The target is a putative pterin-4-alpha-carbinolamine dehydratase from Pontibacillus.

Target sequence: MSTLSQTEIKQKHEDIPQWEVKDEVEIERVYTFAQYKDGLEFVQQIGTIADEKDHHPSIRLEYKEVIVALTSHDVGGLTNRDFDLAQRFDEVYENRK

Starting antibody Fv, numbered sequentially along each chain: VH: QVQLQESGPGLVKPSETLSLTCTVSGFSISEQHWHWVRQAPGKGLEWLGVIYPSGNTRYNTPFTSRLTISVDTSKNQFSLKLSSVTAADTAVYYCARRYSGYLDHWGQGTLVTVSS VL: EIVLTQSPDFQSVTPKEKVTITCRASQSVDYNLHWYQQKPDQSPKLLIKHSSELASGIPSRFSGSGSGTDFTLTINSLEAEDAATYYCQQYYDRPITFGQGTKLEIK

Structure prediction before any mutation:
Amino acid sequence: MSTLSQTEIKQKHEDIPQWEVKDEVEIERVYTFAQYKDGLEFVQQIGTIADEKDHHPSIRLEYKEVIVALTSHDVGGLTNRDFDLAQRFDEVYENRK
Amino acid sequence: QVQLQESGPGLVKPSETLSLTCTVSGFSISEQHWHWVRQAPGKGLEWLGVIYPSGNTRYNTPFTSRLTISVDTSKNQFSLKLSSVTAADTAVYYCARRYSGYLDHWGQGTLVTVSS
Amino acid sequence: EIVLTQSPDFQSVTPKEKVTITCRASQSVDYNLHWYQQKPDQSPKLLIKHSSELASGIPSRFSGSGSGTDFTLTINSLEAEDAATYYCQQYYDRPITFGQGTKLEIK
């Protein structure tokens, strides 16, 4: 398993445009919510997905935001797993009504 | 409800340019990922390409020199141009929206025949 | 690019029987494997997303399973209207690819 090239990262970033690519080794998105409990529910949902795929983000629950960051620590950078999981999280966020 | 409808000439001569438009209704075309897929008669599905909200496009490798996908936000439409067509380009052409990793909305399809 | 190979290419089936269609990916696609149903002269319809999740409005007789490289679509009690061609599709990595299709006919 190897990290994605800079070109590959730019291409995959097009599928998750609301995520920020940091130093070519991490992707991060801030999700916003009207109420604290909605963010808490989102954290539970994405946590379940992360366990199923055995690939876990950094998650920070704030008052009306959830900050999610992904990297593949075992290879020291970004892989397809990070981008695939980010898309799943975006789907959860957009379908939560 | 979201609806997609392909339109354009059903007959195109060899060496000419195939041009199709997908009209999106019930939904704004902005901020979505719009794809073209085709299916030759009796054959399987073949992905052609995508246009992103940024306006960037990506095309399947065999089509990179002949395919152009564009969007017209004022008309809520996106389109396909495939140049230098041959009989091998005869197919039903579908427009579709991608959500996550899958195509959740498809047009009805339009048959384009390439013939003299 | 990731090649998806379906099996079988064609199957003649009896109503009420269980039908199993497989899709094998040339490399891992994790859970990014989706299934479509296409009836004659119709556009494809999303059936299963993310390997096992039924799309909206799809009957519970349809189910999906698998991860990585090996995936299965199951129809637990075939109905006549299920006569169609079924396609698997991935977008774990570019480009989007489809399996070659599996055609089901009713005996």

All the structures and binding outcomes here are computed predictions, and none has been measured.

## Asparagine at heavy-chain 98

The first variant has asparagine in place of heavy-chain Arg98, a CDR-H3 residue that forms a salt bridge with target Asp15. It is predicted to bind worse than the starting design, which remains the working design. The variant cannot be placed reliably on the target, but a shorter, neutral side chain presumably gives up the attraction to Asp15.

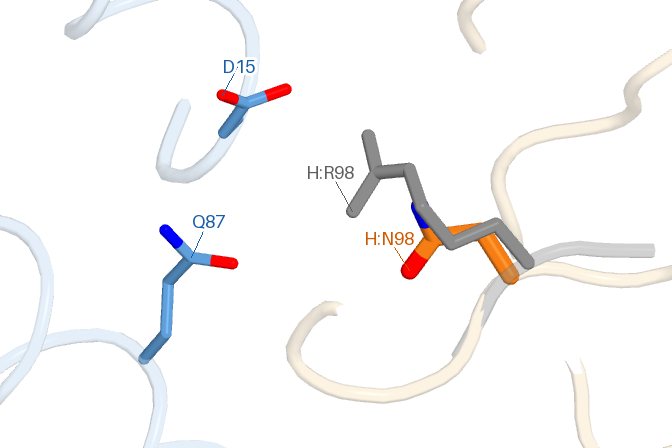
Asparagine (orange) in place of heavy-chain Arg98 (gray), with target Asp15 and Gln87 (blue). Throughout, dashed lines are the polar contacts of just the one model drawn; some don't hold up in repeat predictions, and the text doesn't count them.

## Alanine at heavy-chain 98

Alanine goes in place of the same Arg98, the partner of target Asp15. The calculation disfavors this swap too, and it is dropped. The binding geometry is again uncertain. Since a polar and a nonpolar replacement both fall short, the likely cause is what both lack: arginine's reach and positive charge.

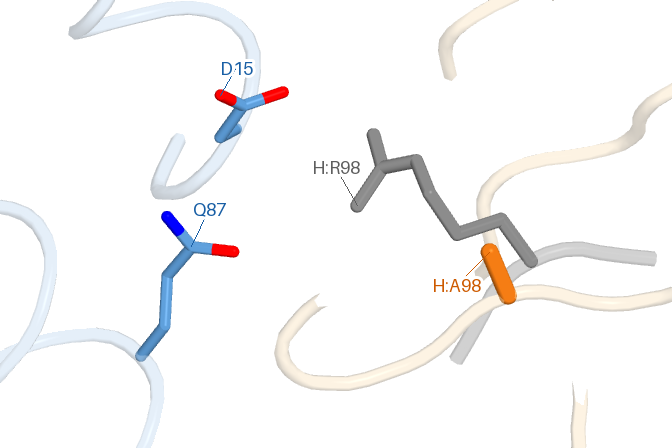
Alanine in place of heavy-chain Arg98, with target Asp15 and Gln87.

## Asparagine at light-chain 92

This variant has asparagine in place of light-chain Tyr92 in CDR-L3. The tyrosine lies against target Asn80 and Asp84 and makes a backbone hydrogen bond to target Lys12. Predicted binding is worse, so tyrosine stays. There is no dependable model of the new contacts, but a backbone bond needs no particular side chain, which makes lost ring packing the likelier explanation.

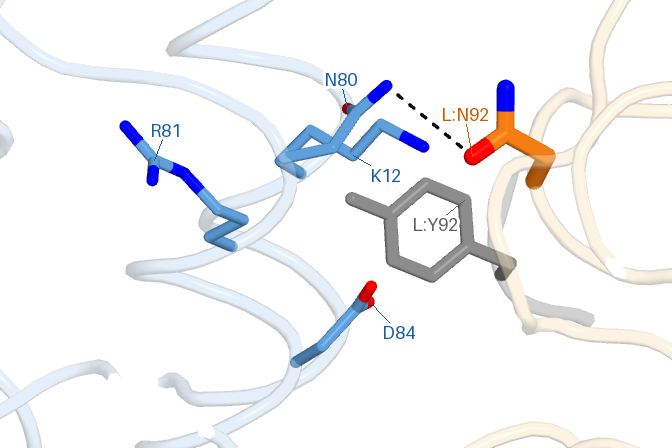
Asparagine in place of light-chain Tyr92, with target Lys12, Asn80, Arg81 and Asp84.

## Serine at light-chain 92

Next comes serine in place of that Tyr92, again replacing the residue that covers target Asn80 and Asp84. It is also disfavored by the calculation and set aside. How it would sit is unclear, though the result suggests that a hydroxyl on a small side chain cannot stand in for tyrosine's broad surface.

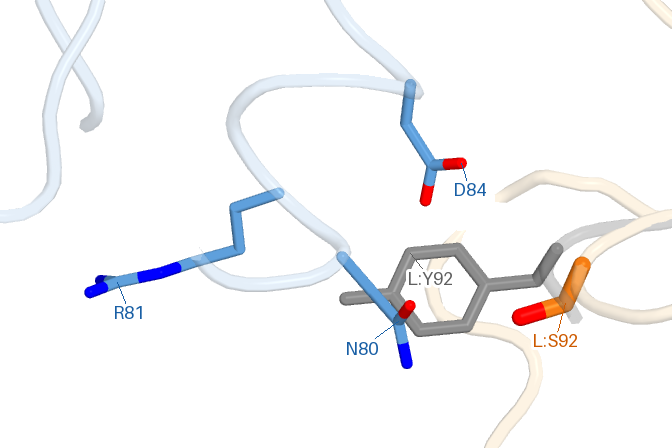
Serine in place of light-chain Tyr92, with target Asn80, Arg81 and Asp84.

## Histidine at heavy-chain 102

Here the swap is histidine in place of heavy-chain Tyr102, a CDR-H3 residue that rests against target Glu91 and hydrogen bonds to it. The variant is predicted to bind worse, leaving the working design unchanged. Its contacts are unresolved. Histidine is aromatic and can donate a hydrogen bond, but it may be too short to reach the carboxylate.

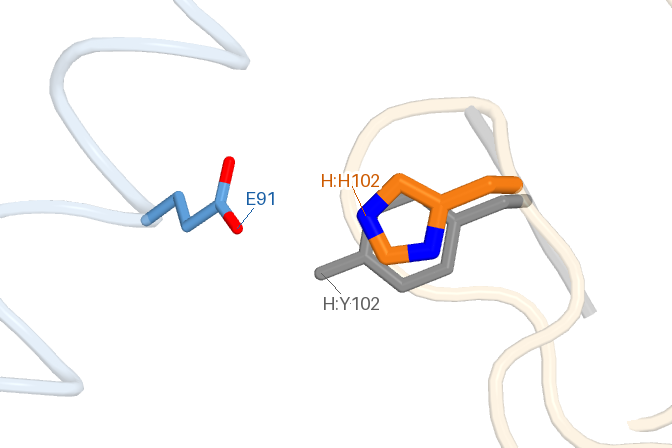
Histidine in place of heavy-chain Tyr102, with target Glu91.

## Asparagine at heavy-chain 99

In the same loop, asparagine goes in place of heavy-chain Tyr99, which leans on target Glu91 and Asn95 and hydrogen bonds to the latter. The calculation favors this variant, and it becomes the working design.

Asn99 only grazes Glu91, but contacts shift elsewhere. Heavy-chain His33 gains a hydrogen bond to the backbone of target Glu14, while heavy-chain Ser54 bonds to that glutamate and heavy-chain Asn56 packs against it. Heavy-chain Tyr52 loses its bond and packing with target Asp15, and heavy-chain Ser100 its bond to Glu91. Removing the bulky ring may let the heavy chain settle more comfortably around Glu14.

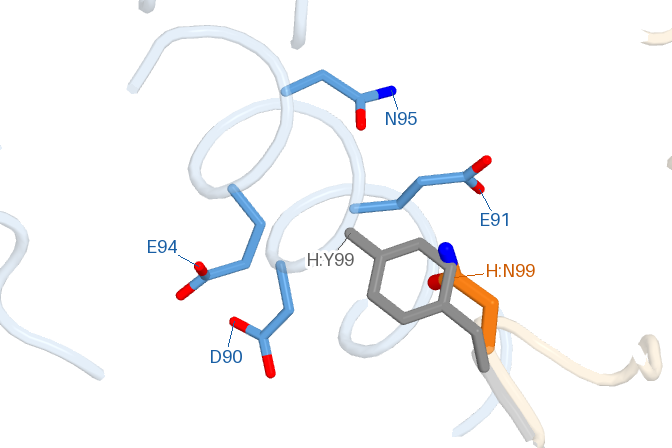
Asparagine in place of heavy-chain Tyr99, with target Asp90, Glu91, Glu94 and Asn95.

## Threonine at light-chain 30

This variant puts threonine in place of light-chain Asp30 in CDR-L1. The aspartate forms a salt bridge with target Lys53 but also sits near the like charge of target Asp84. The swap is strongly disfavored by the calculation and is not kept. No trustworthy complex emerges, so it is only an inference that the Lys53 pairing outweighs any relief from repulsion.

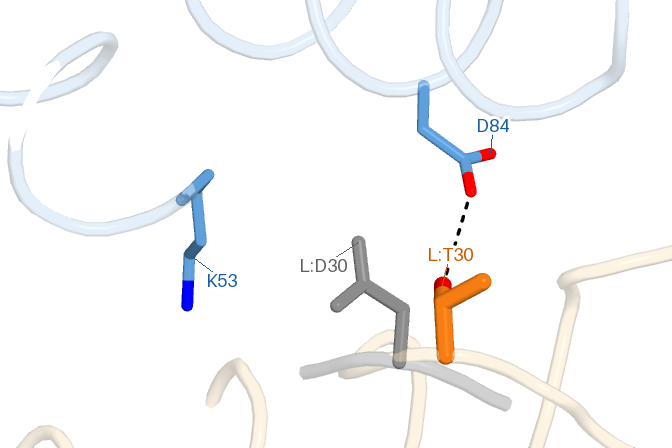
Threonine in place of light-chain Asp30, with target Lys53 and Asp84.

## Aspartate at heavy-chain 100

Aspartate goes in place of heavy-chain Ser100, which in the working design tucks against target Gln87 and Glu91 from CDR-H3. Predicted binding is far worse, and serine stays. The variant has no well-defined placement, but a new carboxylate beside Glu91 would probably be repelled, and would be costly to strip of water.

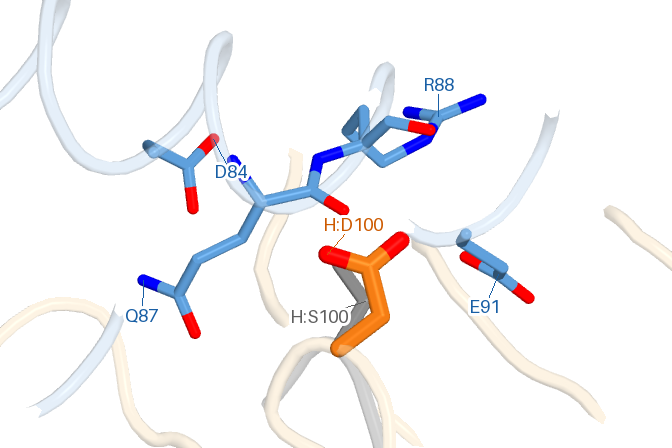
Aspartate in place of heavy-chain Ser100, overlaid on the earlier design's pose, with target Asp84, Gln87, Arg88 and Glu91.

## Glutamate at light-chain 93

The swap here is glutamate in place of light-chain Asp93, the CDR-L3 residue that forms a salt bridge with target Lys12. This variant is predicted to bind far worse and is discarded. Its contacts cannot be read with confidence. Because the charge is unchanged, the extra methylene is the likely problem, perhaps pushing the carboxylate out of position.

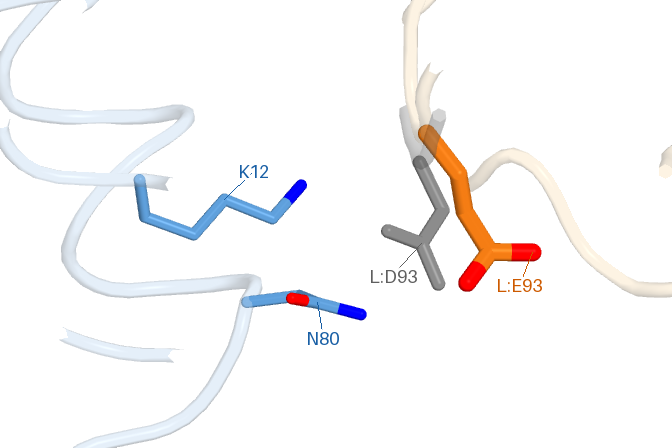
Glutamate in place of light-chain Asp93, with target Lys12 and Asn80.

## Glutamine at heavy-chain 101

Back in CDR-H3, glutamine goes in place of heavy-chain Gly101, which only brushes target Gln87. The calculation strongly favors the swap, so Gln101 joins Asn99 in the working design.

The glutamine hydrogen bonds to both the backbone and side chain of target Asp84, and it bonds to and lies against Gln87. Heavy-chain Ser100 regains its bond to target Glu91, light-chain Tyr31 now packs against target Glu52, and light-chain His50 against Glu91. Meanwhile Gln87 loses a hydrogen bond from heavy-chain Arg98 and its packing with Ser100. Glutamine seems to fill space that glycine leaves empty, with an amide whose donor and acceptor suit this polar stretch of helix.

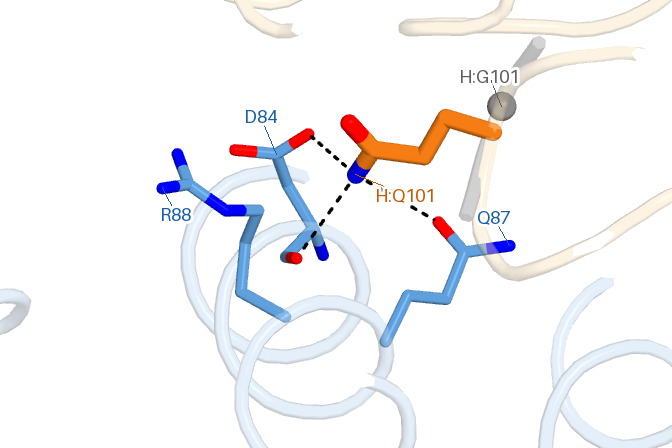
Glutamine in place of heavy-chain Gly101, with target Asp84, Gln87 and Arg88.

## Glycine at light-chain 94

This variant has glycine in place of light-chain Arg94 in CDR-L3. In the starting design the arginine forms salt bridges with target Glu14 and Asp15, while in the working design it hydrogen bonds to and rests on target Gln11. The variant is predicted to bind better, and the swap is carried forward.

Gly94 makes no consistent contact with the target. However, heavy-chain Arg58 picks up a hydrogen bond to Gln11, and light-chain Asp93 packs against target Asn80. The benefit is probably indirect, with glycine giving nearby residues more room or the loop more freedom.

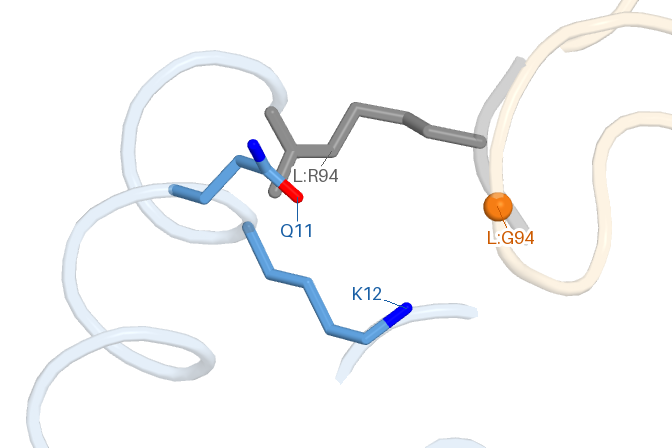
Glycine in place of light-chain Arg94, with target Gln11 and Lys12.

## Valine at light-chain 31

Valine goes in place of light-chain Tyr31, a CDR-L1 residue lying across target Glu52 and Lys53. Predicted binding is about the same, so the working design keeps tyrosine. Valine makes only glancing contact with target Lys53 and Arg88, which suggests that the ring's packing adds little on balance.

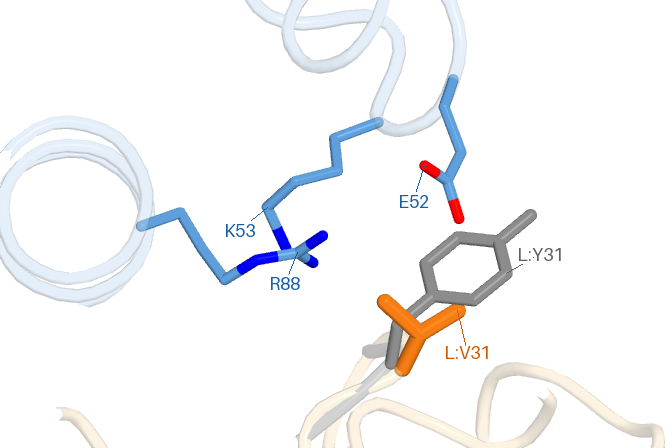
Valine in place of light-chain Tyr31, with target Glu52, Lys53 and Arg88.

## Phenylalanine at heavy-chain 33

In CDR-H1, phenylalanine goes in place of heavy-chain His33, which sits against target Asp15. The calculation shows no real preference, and histidine stays. Phenylalanine makes the same contact, so histidine's ring nitrogens appear dispensable.

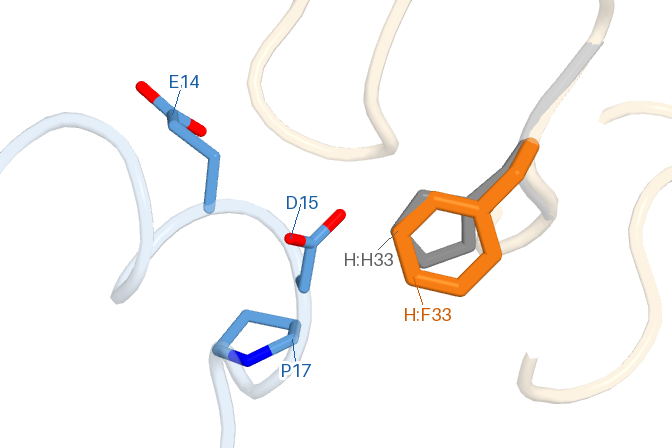
Phenylalanine in place of heavy-chain His33, with target Glu14, Asp15 and Pro17.

## Histidine at heavy-chain 58

This variant puts histidine in place of heavy-chain Arg58, the CDR-H2 residue that hydrogen bonds to and packs against target Gln11. It is predicted to bind about as well and is not adopted. Histidine reproduces both kinds of contact, and with a neutral partner, arginine's charge probably matters little.

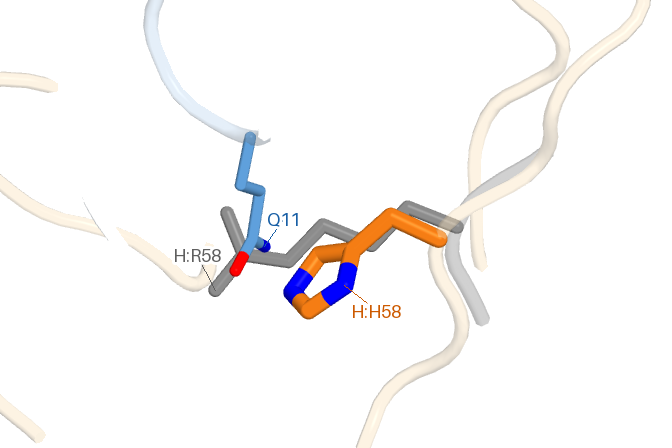
Histidine in place of heavy-chain Arg58, with target Gln11.

## Tyrosine at heavy-chain 33

Now tyrosine goes in place of heavy-chain His33, the ring resting on target Asp15. The prediction is essentially unchanged, and so is the working design. Tyrosine keeps the packing and adds hydrogen bonds to the backbone of target Glu14 and Asp15. The contacts do not explain why this brings no gain, though the new bonds may merely replace bonds to water.

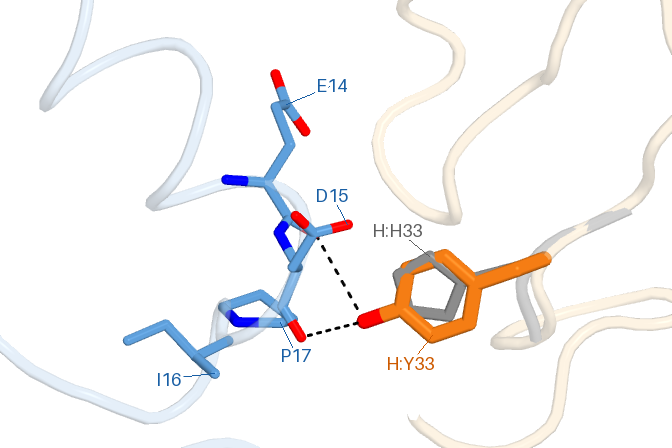
Tyrosine in place of heavy-chain His33, with target Glu14, Asp15, Ile16 and Pro17.

## Arginine at light-chain 91

The swap is arginine in place of light-chain Tyr91, a CDR-L3 residue that both hydrogen bonds to and lies against target Asp15. It is disfavored by the calculation, so tyrosine remains. Arginine forms a salt bridge with Asp15, but the ring packing goes, as does the bond from heavy-chain Gln101 to target Gln87. With heavy-chain Arg98 already paired to Asp15, another positive charge may add too little to cover those losses.

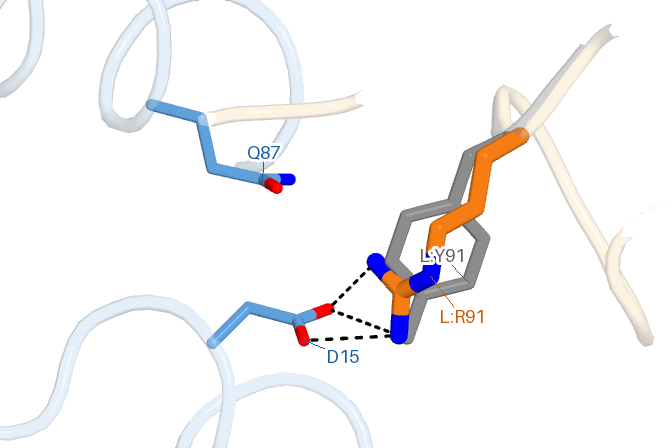
Arginine in place of light-chain Tyr91, with target Asp15 and Gln87.

## Tyrosine at heavy-chain 98

This variant has tyrosine in place of heavy-chain Arg98, which still forms its salt bridge with target Asp15. It is predicted to bind worse and is not kept. Tyrosine hydrogen bonds to target Gln87 instead, while heavy-chain Gln101 loses its bond to that residue and heavy-chain Ser100 its bond to target Glu91. Small, polar and aromatic neutral residues are all disfavored here, pointing to the charge pair as what counts.

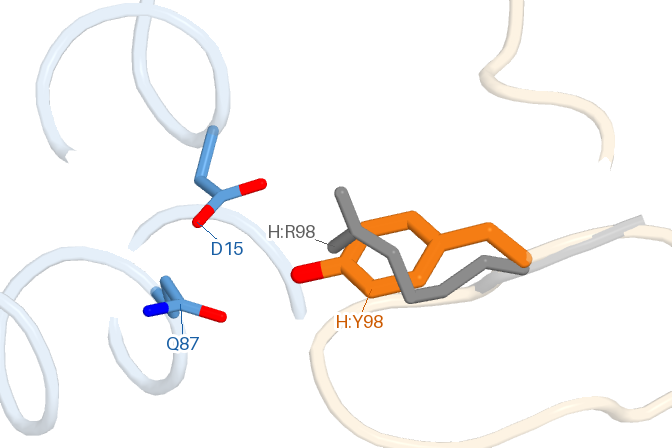
Tyrosine in place of heavy-chain Arg98, with target Asp15 and Gln87.

## The resulting design and what the target wants

The best design of the series has asparagine in place of heavy-chain Tyr99, glutamine in place of heavy-chain Gly101 and glycine in place of light-chain Arg94. It is predicted to bind far better than the starting design, and its interface is modelled with confidence.

Final sequence: VH: QVQLQESGPGLVKPSETLSLTCTVSGFSISEQHWHWVRQAPGKGLEWLGVIYPSGNTRYNTPFTSRLTISVDTSKNQFSLKLSSVTAADTAVYYCARRNSQYLDHWGQGTLVTVSS VL: EIVLTQSPDFQSVTPKEKVTITCRASQSVDYNLHWYQQKPDQSPKLLIKHSSELASGIPSRFSGSGSGTDFTLTINSLEAEDAATYYCQQYYDGPITFGQGTKLEIK

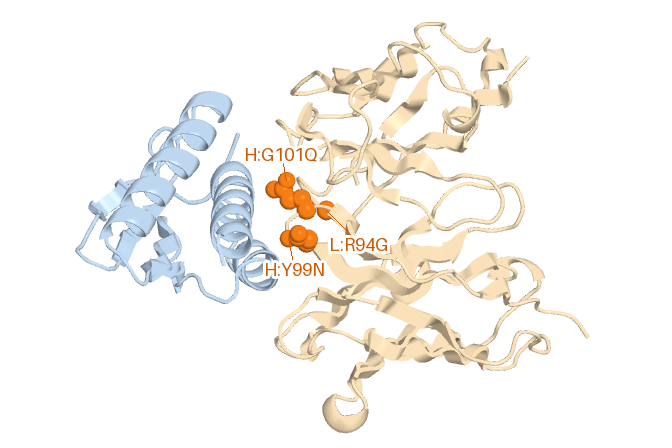
The whole final complex, with the target pale blue, the binder pale orange and side chains that differ from the start as orange spheres.

On this charged, largely helical surface, the predictions favor opposite charges of the proper length: arginine at heavy-chain 98 for target Asp15, and aspartates at light-chain 30 and 93 for target Lys53 and Lys12. They favor glutamine at heavy-chain 101 to reach target Asp84 and Gln87. Tyrosine is preferred at light-chain 91 against target Asp15, at light-chain 92 against target Asn80 and Asp84, and at heavy-chain 102 against target Glu91.

The modelled interface also includes heavy-chain Tyr52, Ser54 and Asn56 around target Glu14, and light-chain Asn32, Lys49, His50 and Glu53 along target Asp84, Arg88 and Glu91, although no variant tests them.

Less bulk is favored at heavy-chain 99 and light-chain 94, while heavy-chain 33 and 58 and light-chain 31 tolerate the swaps tried. The predictions argue against removing the tested charge pairs at heavy-chain 98 and light-chain 30, lengthening the acid at light-chain 93, placing an acid at heavy-chain 100 beside target Glu91, or trading the ring at light-chain 91 for another positive charge.